# Reshaping a nanobody against the ribonuclease P protein

Target, the ribonuclease P protein component from the Bacteroidota/Chlorobiota group: MILRGKDNFTRIFSEARPVYGKQIDMRYIFFDDPAEGFKIAFIAGKKTGKAARRNRIKRLMREAYRLNRHNLEKSVAESGVGFHGALIARRSDTSYKTVEQDIIKLLDRAAKDPILAGAGQ

Starting nanobody: QVQLQESGGGLVQAGGSLRLSCAASGRTSSLSAMGWFRQAPGKEREFVATIWLKSGRTYYTDSVKGRFTISRDNAKNTVYLQMNSLKPDDTAVYYCAASEYGLSLPGLPDSYDYWGQGTQVTVSS

Modelled complex:
């Protein structure tokens, strides 16, 4: 899913506080309206390397997300909120295993966010 | 663009109650969440409660759960904080805060776009 719209794109990078992994950061915003949907972007800026390296790290992040997304997506759906997020690579010369370890921790933190964790209580 | 005005603060005896109000004015249609923070002298600003304006879902800091209730009146663009069983430790300046479009972390001041000027709550022992 590609994040579009000036307000959503701007808010992710200007207003969402980063959650840091070793090599990957995550930013996210919750919305009261579930019609905002669930959207996540995979980003590798030009500073992380040439196009082939950036495409590779994006592919690694997407695969790690695909294999580890269940708890976050379930928690968001059960909470009845919209979610827009981004996983942002700080470097591109790394292994899939290292990428996945970061992604697992980042998704776990997002799933435990007070907005999601407090919803049933 | 959005102005927030708190009211309802004052002096109250321990065990008593107060109700704070926060009226939003200006371009309020984009607001999605409103909440309350407090700051005692010499301390950092502390999250108290927040409410999603559309769904009505609420979040509270642990020290006020069961004693404080946040609510909203969307027709008046106003949120309320009903504070019961007040303790001297609740003494602080209470600030209203509001966020447009979304909310990243309800307990973090940086997640809110607009702030009121504050209202003093003093709880005597």

All structures and binding outcomes here are computed predictions, not laboratory measurements. Numbering runs sequentially along each chain, without an antibody scheme.

The site centres on a target strand, Tyr28 to Phe31, and the loop that follows, with Arg11, Glu15, Ser79 and Ile115 on nearby helices. From the binder's CDR2 loop, Trp52 rests against target Phe30, Phe31, Asp32 and Ile115. From CDR3, Leu103 forms a backbone-to-backbone hydrogen bond with target Phe30. Each step changes the running best, initially the starting nanobody, and is compared with it.

## CDR2 and its neighbours along the target strand

Step 1 makes S32G+S55V+Y101S, and computed binding goes down. Binder Ser32 only grazes target Asp32, but Ser55 hydrogen-bonds to that residue, and Tyr101 lies against target Arg11 and Phe31. Valine lacks serine's hydroxyl, and serine cannot cover the surface a tyrosine ring does. Either loss could matter, though the variant has no reliable pose to inspect.

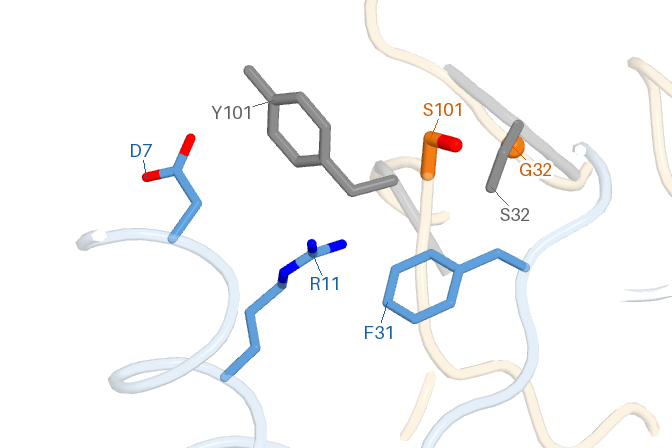
Y101S and S32G laid onto the earlier pose near target Asp7, Arg11 and Phe31, with old side chains gray, new ones orange and target residues blue. These views use one predicted model apiece and draw its polar contacts as dashes; the description keeps to bonds found in a majority of the models.

With W52Y in step 2, computed binding falls sharply. The binder's tryptophan spans target Phe30, Phe31, Asp32 and Ile115, whereas the tyrosine variant cannot be placed with confidence. An aromatic ring alone seems insufficient: this mostly nonpolar patch probably suits the broader indole.

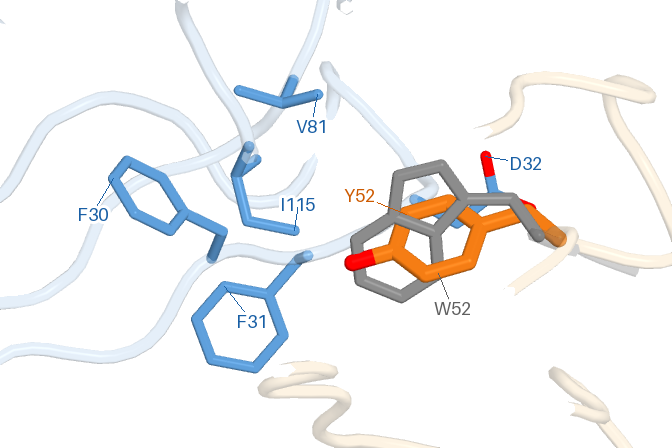
W52Y beside target Phe30, Phe31, Asp32, Val81 and Ile115.

Step 3, S32P+S55N+P106I, lowers computed binding. It replaces both the binder serine that hydrogen-bonds to target Asp32 and the proline that sits on target Ile115, while restricting the CDR1 backbone with a new proline. The resulting pose is uncertain, and no single change can be blamed.

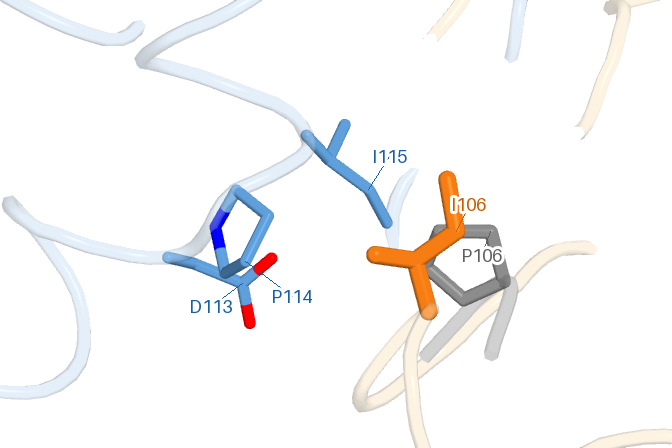
P106I beside target Asp113, Pro114 and Ile115.

R57L, in step 4, sends computed binding far down. Binder Arg57 lies along target Ser79 and Ala119 and hydrogen-bonds to the Ser79 backbone. Leucine is shorter, and its side chain cannot donate that bond. No dependable pose emerges, but the result suggests that this position suits a long side chain with a polar tip.

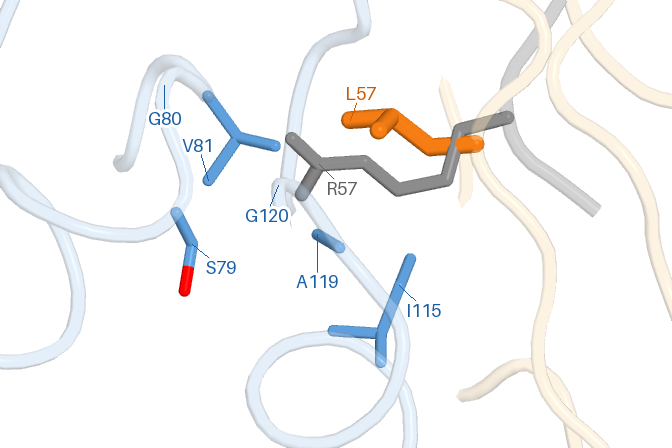
R57L near target Ser79, Val81, Ile115 and Ala119.

Step 5 combines Y59W+S104K+L108F, and computed binding stays about level. Binder position 59 moves from target Ile115 to Ala119 and Gly120. Lys104 loses serine's hydrogen bond to the target Tyr28 backbone, and Phe108 gives up leucine's contact with target Arg17. The whole binder shifts, with its Leu103 taking over from Trp52 against target Phe30 and Phe31. Gains and losses may cancel, and the changes are not kept.

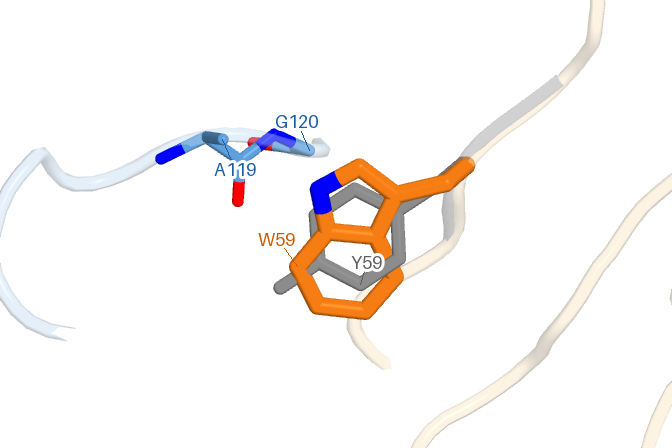
Y59W near target Ala119 and Gly120, with the old binder laid onto the new pose.

Under S55W+Y59M in step 6, computed binding drops steeply. Tryptophan puts bulk where the binder's small Ser55 bonds to target Asp32, and methionine removes the ring resting on target Ile115. Either could explain the drop, but the new contacts cannot be read reliably. The starting nanobody remains the running best.

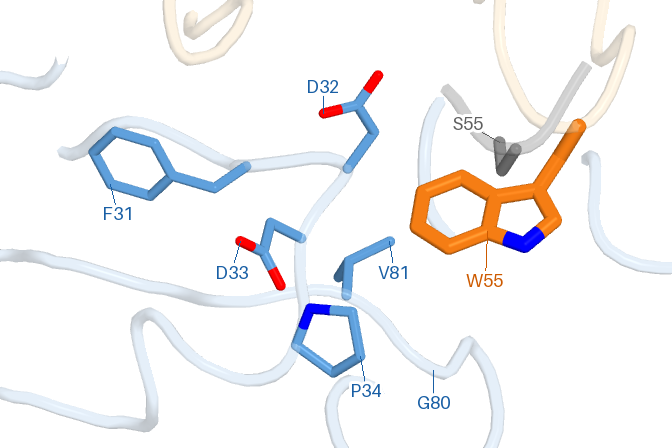
S55W beside target Phe31, Asp32, Asp33, Pro34 and Val81.

## The rim near target Ile115 and Glu15

Step 7 makes P106G, and computed binding goes up. Proline's contact with target Ile115 gives way to a hydrogen bond from the glycine backbone to target Asp113. Next door, binder Leu105 settles against target Arg17, Val19 and Tyr28, although binder Arg57 leaves target Ala119. Glycine's flexibility plausibly lets CDR3 rearrange in this sequence. P106G joins the running best.

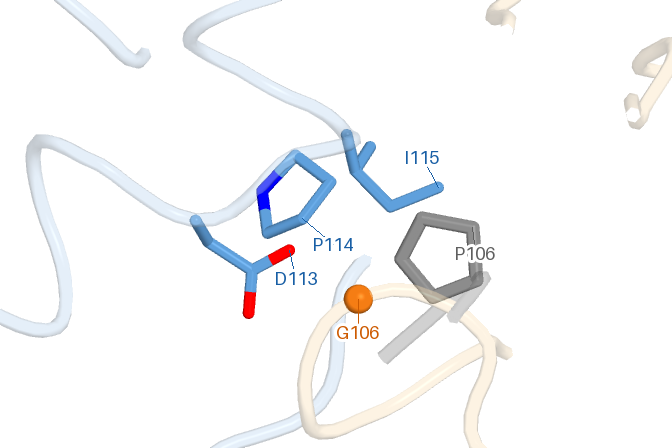
P106G near target Asp113, Pro114 and Ile115, with the old binder laid onto the new pose.

T58A, in step 8, leaves computed binding essentially unchanged. The binder's threonine only brushes target Gly118 and Gln121, and alanine still brushes Gly118. Little seems to depend on this side chain, and the change is set aside.

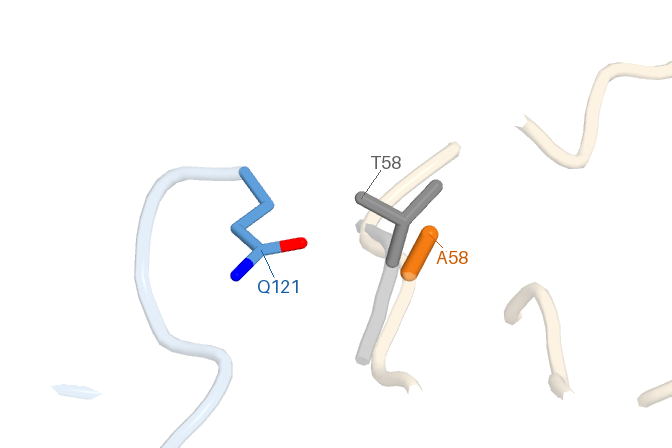
T58A beside target Gln121.

Computed binding rises in step 9 with R57K+E100R+G106P. Binder Glu100 has no stable partner, whereas Arg100 forms a salt bridge with target Glu15. Lys57 keeps the hydrogen bond to the target Ser79 backbone. The restored Pro106 trades glycine's hydrogen bond for contact with target Pro114 and Ile115, while binder Leu105 now bonds to target Asp113 and Ser104 lies against target Tyr28 and Phe30. The new charge pair is an appealing explanation, but its share is not isolated. All three changes carry forward.

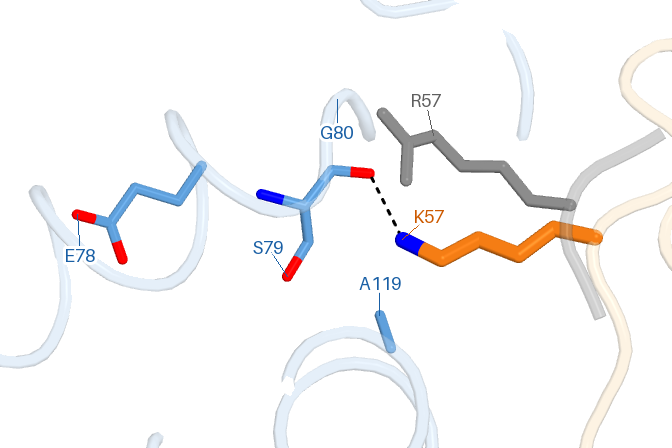
R57K near target Glu78, Ser79, Gly80 and Ala119.

Step 10 brings T58A+D113K, and computed binding goes up. Binder position 58 makes no lasting contact before or after. The binder's own Asp113 sits close to the likewise negative target Glu15; lysine removes that pairing without finding a steady partner, and binder Arg100 now also rests against Glu15. Since T58A alone was neutral on an earlier design, relief of repulsion is the likelier cause. Both changes enter the running best.

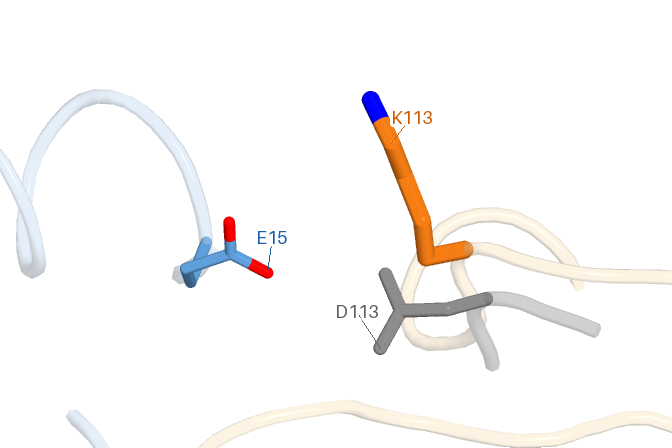
Binder D113K near target Glu15.

## The aromatic contacts and the CDR3 loop

With W52K+Y101H in step 11, computed binding plunges. In the running best, Trp52 covers the patch around target Phe30, and Tyr101 leans on target Arg11 and Glu15. The variant has no trustworthy pose. Lysine would bring a charge to a largely nonpolar surface, which fits the sensitivity seen in step 2, though histidine may contribute too.

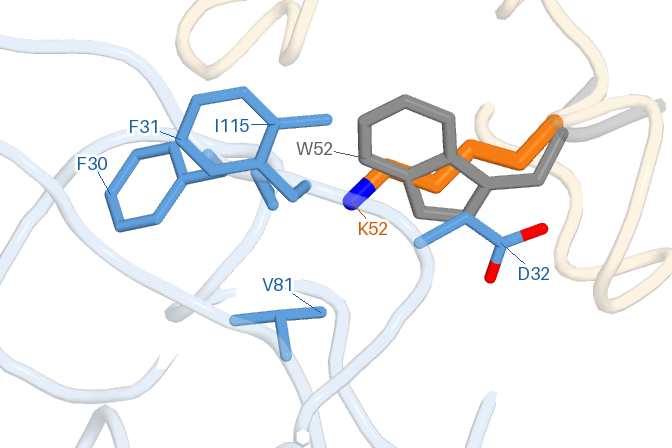
W52K laid onto the earlier pose, near target Phe30, Phe31, Asp32, Val81 and Ile115.

Step 12, Y59F+Y101K+S111K, takes computed binding down a long way. Binder Tyr59 contacts target Pro114, Ile115 and Gly118, of which phenylalanine keeps only Ile115. Lys101 hardly reaches target Glu15 and loses Arg11. Lys111, replacing a serine that skims target Arg17, lies against Glu15 and bonds to its backbone, while binder Arg100 loses its salt bridge. More positive charge is apparently no substitute for the ring contacts, and the lysines may displace Arg100.

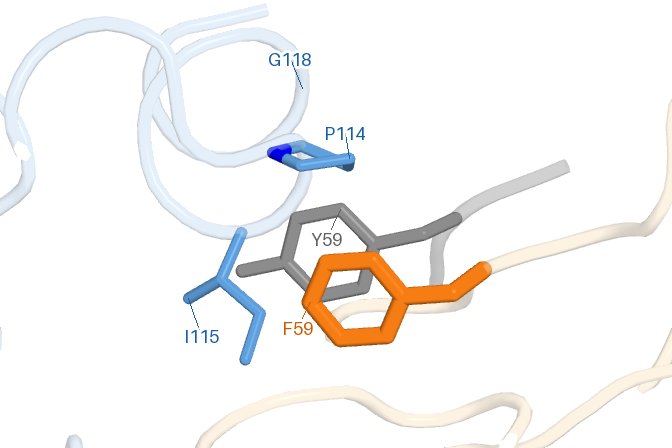
Y59F beside target Pro114, Ile115 and Gly118.

G102L is step 13, and computed binding falls heavily. Binder Gly102 makes only light contact with target Ile29, Phe30 and Phe31. Leucine bonds backbone to backbone with Phe30 and covers target Phe30, Phe31, Asp32 and Ile115, the very patch that binder Trp52 occupied. The pose shifts, moving Trp52 to target Gly118 and Ala119. A new side chain can look well packed while probably evicting a more useful one.

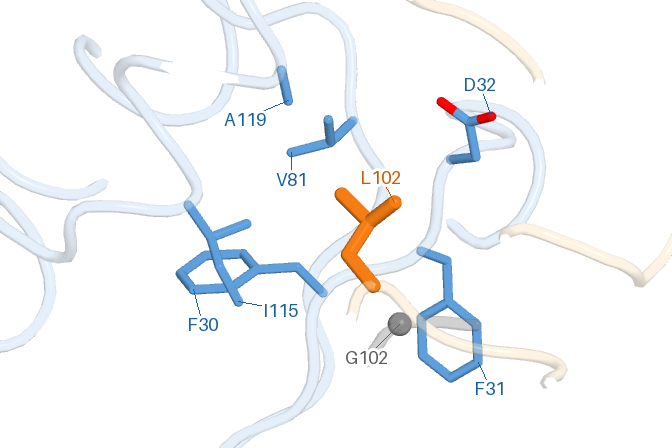
G102L near target Phe30, Phe31, Asp32 and Ile115, with the old binder laid onto the new pose.

In step 14, Y101W+L103V brings computed binding down. Binder Trp101 still meets target Arg11 and Glu15, and Val103 retains the backbone bond to target Phe30 and the contact with Ile115. Binder Arg100 no longer lies snugly against Glu15, but otherwise the contacts do little to explain the decline.

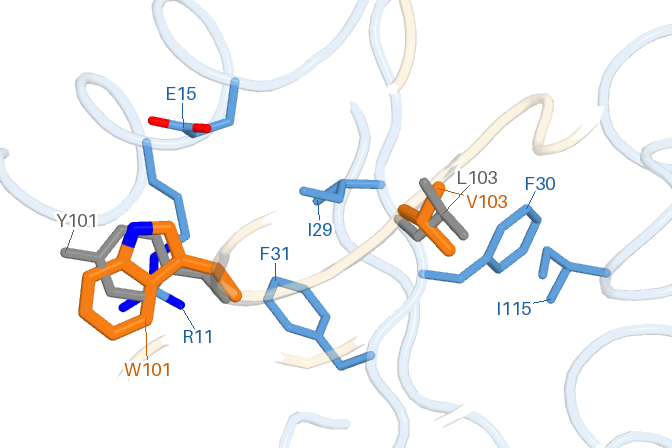
Y101W+L103V among target Arg11, Glu15, Phe30, Phe31 and Ile115.

Step 15 makes Y59E, and computed binding goes down sharply. The binder's tyrosine rests on target Pro114, Ile115 and Gly118, which offer no positive charge to a carboxylate. The variant's placement is uncertain, but losing the ring and stripping water from a charged group are both plausible costs.

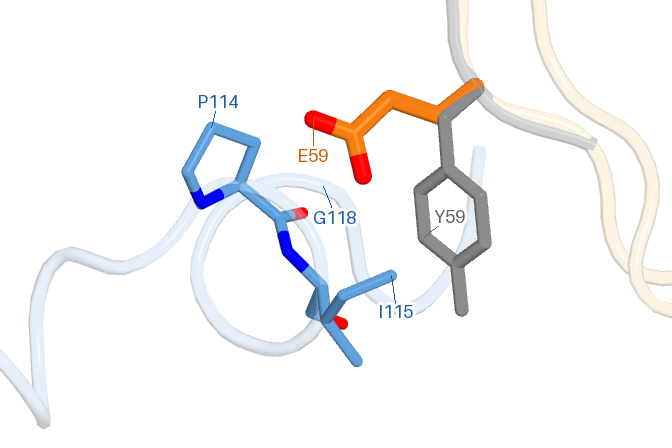
Y59E laid onto the earlier pose, beside target Pro114, Ile115 and Gly118.

Computed binding holds roughly steady with K57R+R100Q+P106F in step 16. Binder Lys57, by now resting only on target Ala119, becomes an arginine that also bonds to the Ser79 backbone. Gln100 loses the salt bridge to target Glu15. Phe106 keeps proline's contacts with target Pro114 and Ile115 and adds a backbone hydrogen bond to target Asp113, although binder Trp52 and Leu103 come off Ile115. These effects may offset one another, and the running best stays as it is.

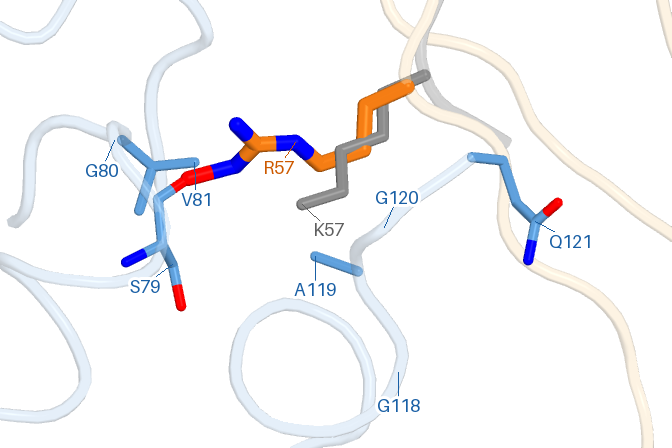
K57R near target Ser79, Val81, Gly118 and Ala119.

Step 17, G102I+D110W, produces a large fall in computed binding. Isoleucine adds bulk where binder Gly102 skims the target strand, and tryptophan replaces an aspartate lying against target Arg17. Crowding at position 102 would agree with step 13, but without a credible pose or separate variants, the cause stays open.

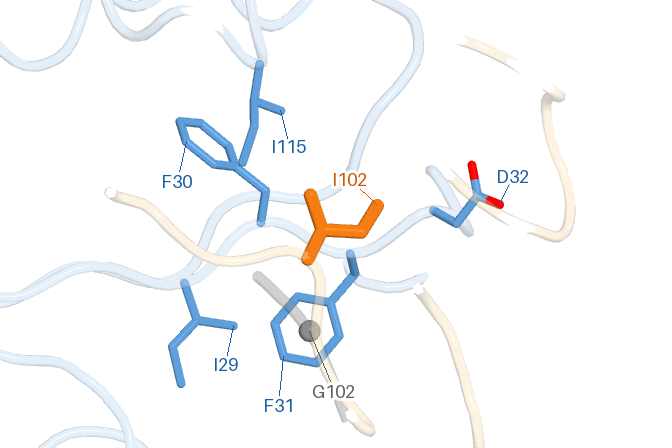
G102I beside target Ile29, Phe30, Phe31, Asp32 and Ile115.

## The interface as a whole

The best design overall comes from step 10 and carries R57K+T58A+E100R+D113K, with position 106 back at its original proline. Its computed binding is far above that of the start, and its interface is predicted with confidence.

Final nanobody: QVQLQESGGGLVQAGGSLRLSCAASGRTSSLSAMGWFRQAPGKEREFVATIWLKSGKAYYTDSVKGRFTISRDNAKNTVYLQMNSLKPDDTAVYYCAASRYGLSLPGLPDSYKYWGQGTQVTVSS

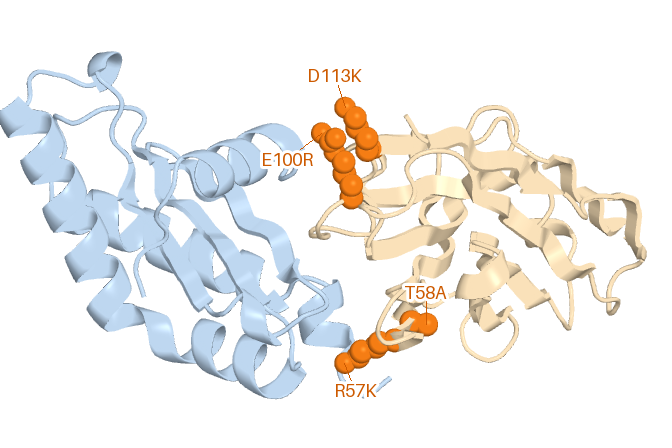
The final complex, with the target pale blue, the binder pale orange and side chains that differ from the start as orange spheres.

The predictions favor a binder that preserves the core around target Phe30, Phe31 and Ile115. That means a broad tryptophan at binder position 52, tyrosine at 59 and a space-saving glycine at 102, with Leu103 pairing its backbone with the target strand. Small, hydrogen-bonding Ser55 and aromatic Tyr101 also look worth keeping, although they were only changed alongside other residues.

At the rim, they favor a long, basic lysine or arginine at binder position 57. Position 106 is more permissive, with proline, glycine and phenylalanine each workable in some setting. Near target Glu15, they favor replacing the binder's acids at 100 and 113, here with arginine and lysine. Removing negative charge may matter as much as forming the salt bridge.

The predictions argue against a smaller residue at binder position 52, leucine at 57, an acid at 59 and bulk at 102, and they give no support to piling on positive charge at the expense of the aromatic contacts.